User: The target is the E3 ubiquitin-protein ligase HERC2 from Symbiodinium, possibly a single domain of it, and the binder is a 69-residue minibinder.

Target sequence: MTSGGDSREVEGELVGVKNIVASEESFAAIRSDGSVVTWGQGGGRDLSAVRHQLHGIQWMAATDAAFAAARMDGRVVTWGSPESGGDSLDVQPHLREVVHIWSTARAFAALRQDGSVVTWGAAEYGGDCCHVQAQLCDVLEVAASHAAFAALRADGKVVSWGSAAAGGDSKEVEEQLIEVRHLAASSGAFAALTAGGRVVAWGSPEAGGDCTGVPDAL

Starting binder: MLSIFDKLFQIAKAKRKRYSDKEIKKELKKIGEQLLPIIGEGDIEITFPNGKTFKIIMKDGEVEVYQIN

Predicted structure:
Amino acid sequence: MTSGGDSREVEGELVGVKNIVASEESFAAIRSDGSVVTWGQGGGRDLSAVRHQLHGIQWMAATDAAFAAARMDGRVVTWGSPESGGDSLDVQPHLREVVHIWSTARAFAALRQDGSVVTWGAAEYGGDCCHVQAQLCDVLEVAASHAAFAALRADGKVVSWGSAAAGGDSKEVEEQLIEVRHLAASSGAFAALTAGGRVVAWGSPEAGGDCTGVPDAL
Amino acid sequence: MLSIFDKLFQIAKAKRKRYSDKEIKKELKKIGEQLLPIIGEGDIEITFPNGKTFKIIMKDGEVEVYQIN
């Protein structure tokens, strides 16, 4: 009996569900009491190693094969494929006072209450922000493409990292990324709306990385 | 009942290349008609691997779907 194939087992666990988060292989759902249920296949289904930590869950994010769950006390629980962000052990000391989590296909970025950002997962998907860590301060929000992140700072500047082909390199538009108010992402690109009403885009041209149109999410 | 999750898996696996946001909303409306009665609540959010989140709500007896991001 597979949990993904038996609707009667899943139906009983869905009572009180408020959010469902999907990976490519499995689902995870938050129930009203803050508990988590999973179904489907792959490593994201198996909660056994982390079940005792899965309480008070407010939101979750998923990569292709892993989940990250944010608890009300500001801690983060991860599970699923280690190569896709399921292993957060090395950054757990920093996963405190987390207010939101975004994901690429194989990495997570967590925003902390103090405006700092913690990343983990595959480095080429944005799991390593080391080279921009000093710039990741006073962050208000993060946007994610399939392999890159962009962070909007309170001073209106934007910091990008991850795959350059997916928007991880904003150097060519850096001088235009001033007084940014909003960020949007597509699969391979980012767009920023400035206080002056200009749209600045970067990343893959096929994914909307040029400035020829209005951004989808703005 | 199994078919609603099978479709959600198809959408999650296809990422962007197979389903537009409009097509995803259409499928989520059908799914919500089966899912909302089971969960016992008036709304639910579903987040896909690319981070896109859709809210499914019962409004005036009809299922409505909104993209949040």
């Amino acid at each position: 009996m597979t949990s993904g194939g038996d609707s009667r087992e899943v139906e009983g666990e869905l009572v009180g569900v408020k959010n469902i988060v999907a990976s490519e292989e499995s689902f995870a759902a938050i129930r009203s009491d803050g508990s988590v249920v999973t179904w489907g296949q792959g490593g994201g289904r198996d909660l056994s190693a982390v079940r005792h930590q899965l309480h008070g869950i407010q939101w979750m994010a998923a990569t292709d094969a892993a989940f990250a769950a944010a608890r009300m006390d500001g801690r983060v629980v991860t599970w699923g494929s280690p190569e896709s962000g399921g292993d957060s052990l090395d950054v757990q000391p920093h996963l405190r006072e987390v207010v939101h989590i975004w994901s690429t296909a194989r990495a997570f970025a967590a925003l902390r209450q103090d405006g700092s950002v913690v990343t983990w997962g595959a480095a080429e998907y944005g799991g390593d922000c080391c080279h921009v860590q000093a710039q990741l301060c006073d962050v208000l929000e993060v946007a994610a493409s399939h392999a890159a992140f962009a962070a909007l700072r309170a001073d209106g500047k934007v910091v990008s990292w991850g795959s350059a082909a997916a928007g991880g390199d904003s150097k060519e538009v850096e001088e235009q990324l001033i007084e940014v108010r909003h960020l949007a992402a597509s699969s391979g690109a980012f767009a920023a709306l400035t206080a002056g009403g200009r749209v600045v885009a970067w990343g893959s041209p096929e994914a909307g990385g040029d400035c020829t149109g209005v951004p989808d999410a703005l | 009942m199994l078919s609603i999750f099978d479709k959600l898996f198809q959408i999650a696996k296809a990422k962007r290349k197979r389903y537009s946001d409009k097509e995803i909303k259409k499928e989520l409306k059908k799914i919500g008609e089966q899912l909302l009665p089971i969960i016992g609540e008036g709304d639910i959010e579903i987040t896909f691997p690319n981070g896109k989140t859709f809210k499914i709500i019962m409004k005036d007896g009809e299922v409505e779907v909104y993209q949040i991001n």

What is the site like?

Model: It spans a short target helix around S7 and E11, a strand from K18 to A22, a loop carrying E24, and the aromatics F27 and W39. All structures and binding effects here are a model's predictions, not measurements.

User: How does the binder's L8F variant compare with the starting sequence?

Model: It is predicted to bind more weakly. L8, in the binder's first helix, rests against target F27, and with phenylalanine there the complex cannot be modelled reliably. The ring may be too bulky.

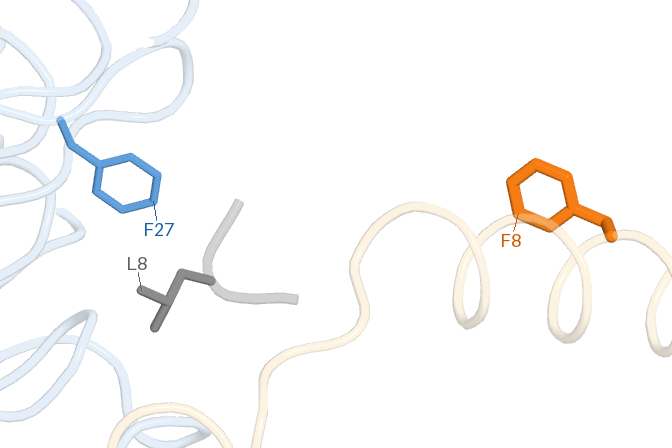
L8F near target F27, with the variant laid onto the earlier pose; the old side chain is gray, the new one orange and target residues blue. These views use one predicted model apiece and draw its polar contacts as dashes; the discussion ignores those that don't recur across predictions.

User: Does I38V+P49F improve affinity?

Model: No, predicted affinity drops. I38 in the binder's second helix touches target E11 and L14, and P49 in a loop meets target A22 and S23. The variant's placement is uncertain, and neither mutation can be singled out.

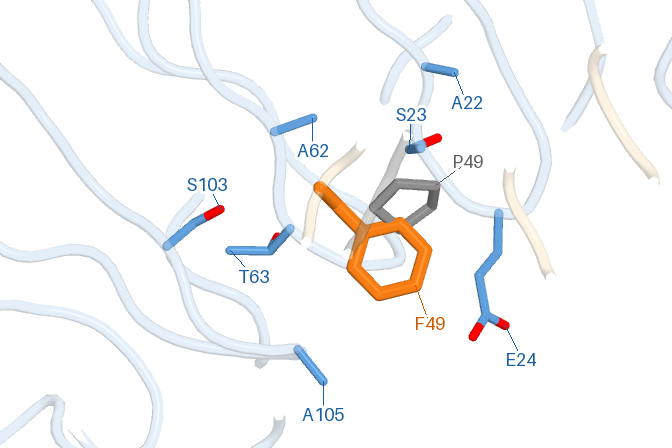
P49F with target A22, S23, E24, A62, T63, S103 and A105.

User: What does A12N+E45T do to recognition of the target?

Model: Predicted recognition improves, making this the parent sequence. In the first helix, A12 only grazed the target, whereas asparagine hydrogen-bonds to the backbone of target S23 and E24 and touches F27. On the binder's first strand, T45 keeps the glutamate's backbone pairing with target K18 and I20 and its hydrogen bond to N19. The new bonds suggest N12 matters more, though the mutations come together.

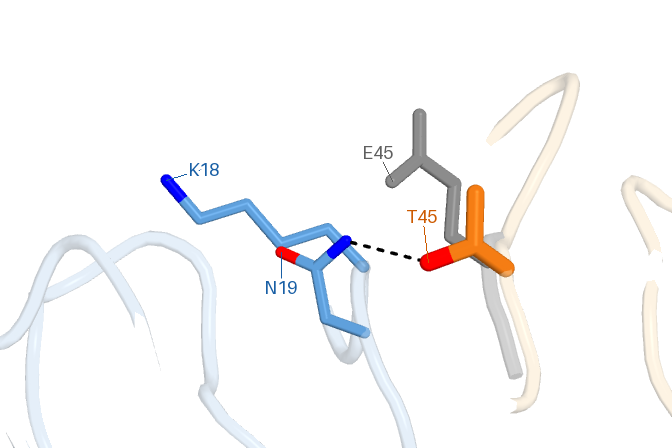
E45T beside target K18 and N19.

User: F5L+N12I: keep or toss?

Model: Toss; modelled binding worsens. In the first helix, leucine retains F5's contacts with target E11, L14 and W39 and adds S7 and V10. I12 touches target A22 and F27, but its side chain cannot make asparagine's hydrogen bonds. That loss is a plausible cause, although the whole pose also shifts.

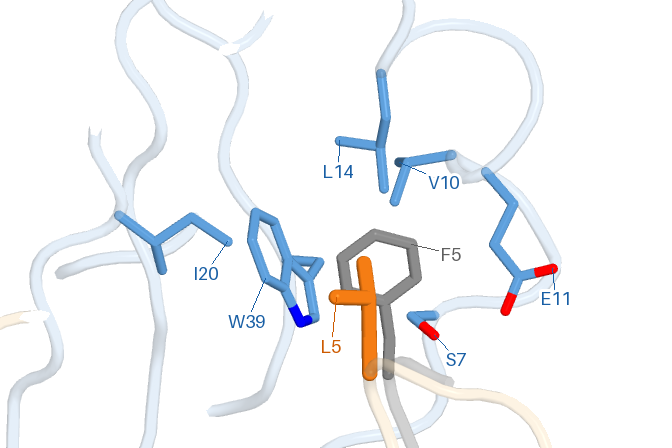
F5L among target S7, V10, E11, L14, I20 and W39.

User: Verdict on F9L+R16E?

Model: Detrimental, by prediction. Both lie in the first helix. Leucine touches target F27 as F9 did, but R16's salt bridge to target E24 disappears. Placing one acid near another is the likelier problem.

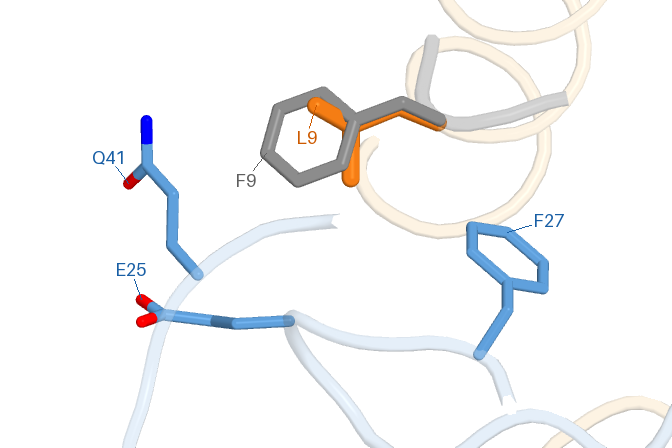
F9L with target E25, F27 and Q41.

User: Describe how I44D+T47I binds relative to the parent sequence.

Model: It is expected to bind far more weakly, and no dependable pose emerges. In the parent's first strand, I44 lies against target V17, K18 and I20, while T47 pairs with the backbone of target I20 and A22. Aspartate probably suits that largely nonpolar patch poorly, but T47I may contribute.

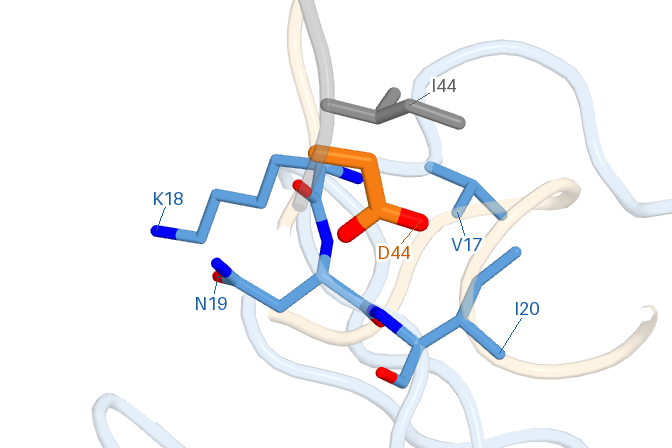
I44D near target V17, K18, N19 and I20, with the variant laid onto the earlier pose.

User: Is affinity any better with F5P?

Model: Yes, predicted affinity improves, and this becomes the parent sequence. Proline keeps the contacts with target E11, L14 and W39, adds V10, and makes a backbone hydrogen bond to W39. Nearby, binder M1 and S3 gain hydrogen bonds to target R8 and S7, respectively. Proline is often tolerated in a helix's first turn, and its compact ring may let this end settle against the target.

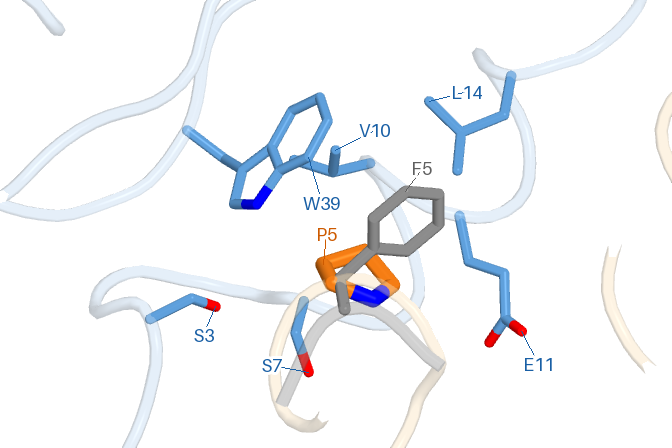
F5P among target S3, S7, V10, E11, L14 and W39.

User: How does N12T affect recognition?

Model: Recognition suffers badly in the prediction. Threonine only brushes the target, losing the hydrogen bonds to the S23 and E24 backbone, and binder R16's salt bridge to target E24 goes too. Though polar, threonine seems to lack the reach and geometry of asparagine's amide.

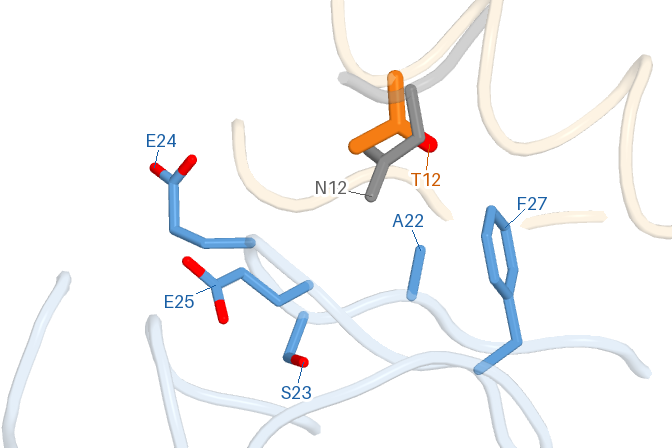
N12T with target A22, S23, E24, E25 and F27.

User: Keep or toss D6L+R16N?

Model: Toss; computed binding is much worse. D6, early in the first helix, hydrogen-bonds to target S3 and S7, and R16 pairs with target E24. Neither replacement keeps a steady contact. Binder K15 takes up a salt bridge to E24, but that apparently cannot make up for the losses.

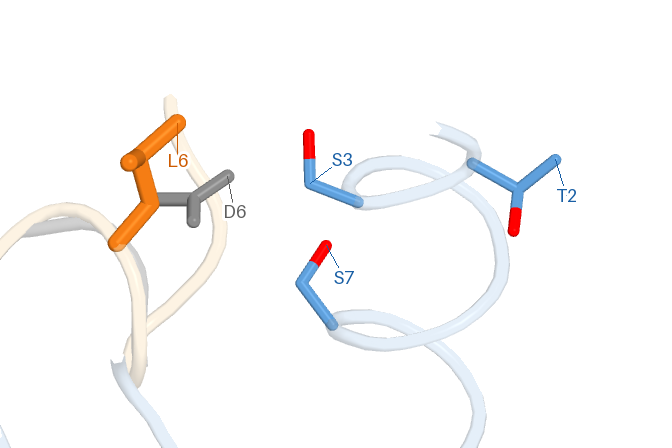
D6L near target T2, S3 and S7.

User: And the verdict on F9E+G51K?

Model: Beneficial in the model, so it is the new parent sequence. F9 touched a broad patch including target E25, F27, G40 and Q41, whereas glutamate touches just F27 and W39. On the binder's second strand, G51 had no lasting contact, but lysine hydrogen-bonds to target S103 and the A62 backbone. Its long reach may explain the gain, though neither mutation is tried alone.

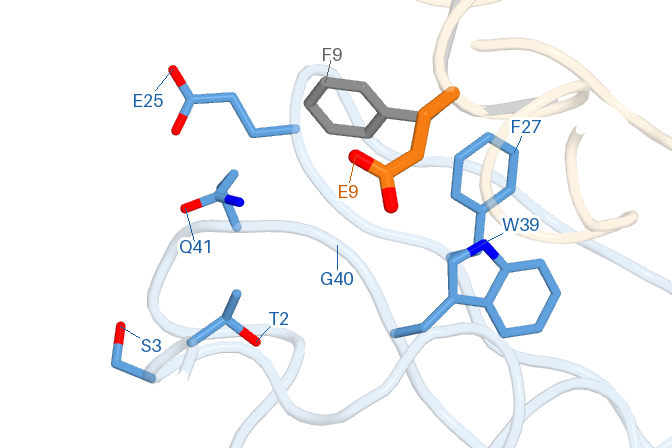
F9E with target T2, S3, E25, F27, W39, G40 and Q41.

User: How does D6E+I38V bind compared with that parent?

Model: Far more weakly, according to the prediction. E6 still touches target S7 but loses aspartate's hydrogen bond, and V38 loses the contact I38 now makes with target V15. Hydrogen bonds from binder M1, S3 and T45 to target R8, S7 and N19, respectively, also vanish. Small changes in side-chain length seem to unsettle the wider interface.

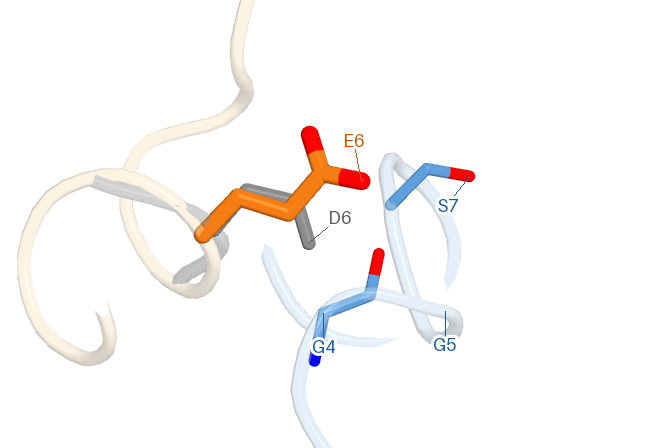
D6E near target G4, G5 and S7.

User: Does R16K+P49V raise affinity?

Model: No, predicted affinity falls sharply. In the parent, R16 bridges to target E24 and P49 sits against target A22, S23 and E24. Lysine keeps the charge and valine is nonpolar, yet the variant cannot be placed with confidence, so the cause stays unresolved.

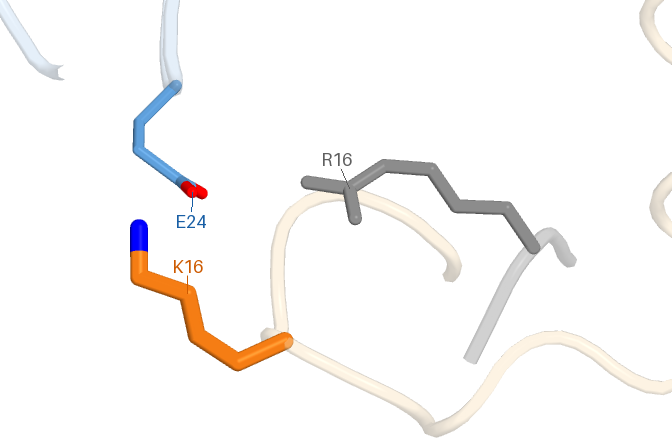
R16K near target E24, with the variant laid onto the earlier pose.

User: What effect does D6E+Y66R have on recognition?

Model: Modelled recognition suffers greatly. Position 66, on the binder's third strand, makes no steady target contact with either side chain. E6 again loses the hydrogen bond to target S7, and binder M1 and I38 lose their holds on target R8 and V15. The repetition points to glutamate being too long here, though Y66R could affect the fold.

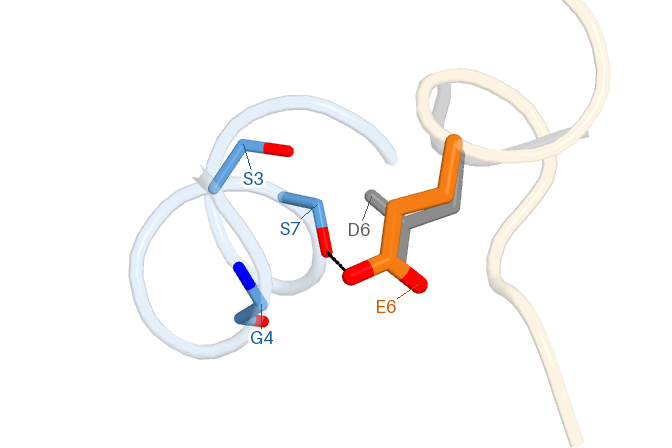
D6E beside target S3, G4 and S7.

User: R16K+P49Y: keep or toss?

Model: Toss; predicted binding worsens greatly, with no trustworthy pose. Both mutations again alter residues that meet target E24. Arginine's forked head or proline's rigid ring may be needed, but these pairings cannot tell which.

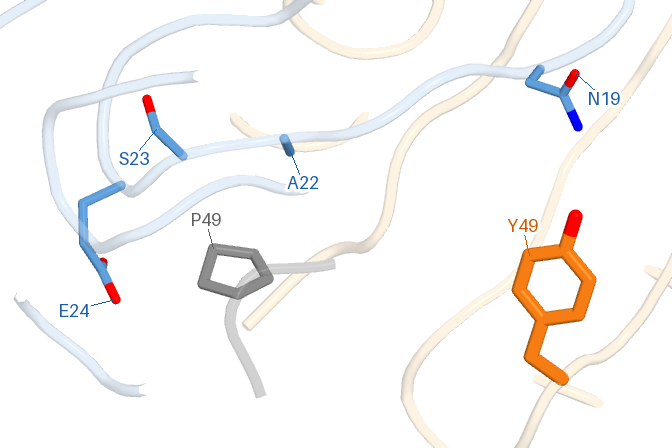
P49Y near target N19, A22, S23 and E24, with the variant laid onto the earlier pose.

User: Your verdict on S3Y+I44Q?

Model: Strongly detrimental, as computed. In the parent, binder S3, just before the first helix, hydrogen-bonds to target S7, and I44 covers target V17 and I20. The variant's pose is unreliable. As with aspartate, a polar residue at 44 may be a poor match, but the bulky tyrosine is also suspect.

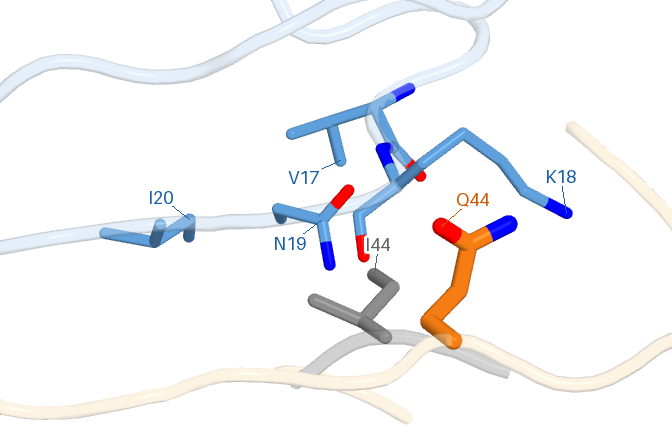
I44Q near target V17, K18, N19 and I20, with the variant laid onto the earlier pose.

User: Describe how I38V alone compares with the parent sequence.

Model: It is predicted to bind more weakly. Valine, one carbon smaller, no longer holds contact with target V15. The drop is milder than for D6E+I38V, suggesting that D6E adds a cost of its own.

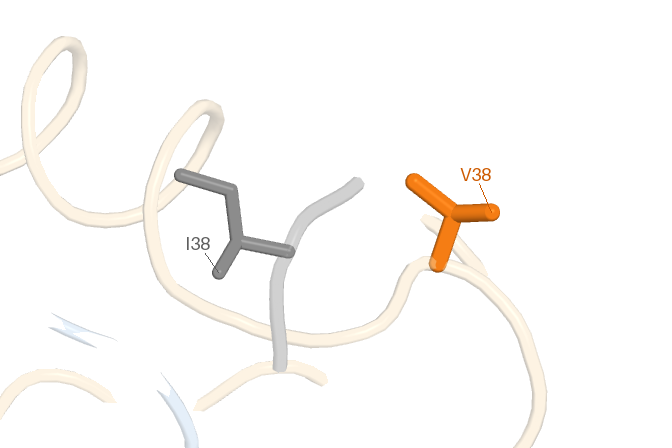
I38V with the old binder laid onto the new pose, where no target residue is close enough to be drawn.

User: Which design comes out best overall?

Model: The one carrying F5P+F9E+A12N+E45T+G51K. It is predicted to bind far better than the start, with a confidently modelled interface.

Its sequence: MLSIPDKLEQINKAKRKRYSDKEIKKELKKIGEQLLPIIGEGDITITFPNKKTFKIIMKDGEVEVYQIN

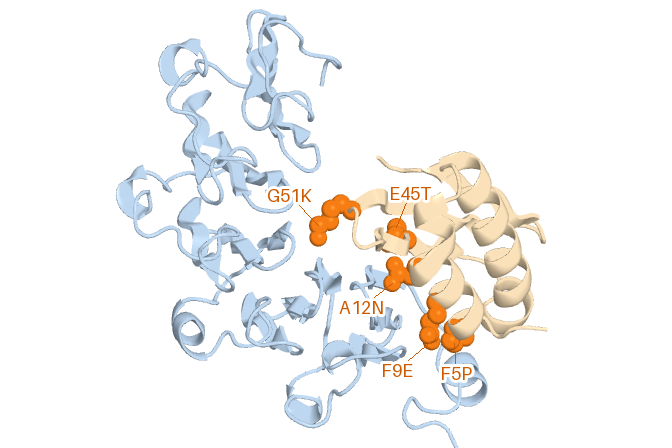
The whole final complex, with the target pale blue, the binder pale orange and side chains that differ from the start as orange spheres.

User: What does this target want from a binder?

Model: Along the binder's first helix, the predictions favor proline at 5 against target V10, L14 and W39, leucine at 8 against target F27, and asparagine at 12 to bond with the backbone of target S23 and E24. Isoleucine at 38 supplies the reach to target V15. Each of these is supported by a single mutation.

Paired mutations give weaker support for short hydrogen-bonding side chains at binder 3 and 6 facing target S7, arginine at 16 for target E24, proline at 49 beside it, and lysine at 51 reaching target A62 and S103. Position 9 need not be aromatic. Binder residues 44 to 47 pair with the target's strand, with nonpolar I44 over target V17 and I20.

The predictions disfavor phenylalanine at 8, threonine at 12 and valine at 38 and, less certainly, glutamate at 6, polar residues at 44, and replacing R16 or P49.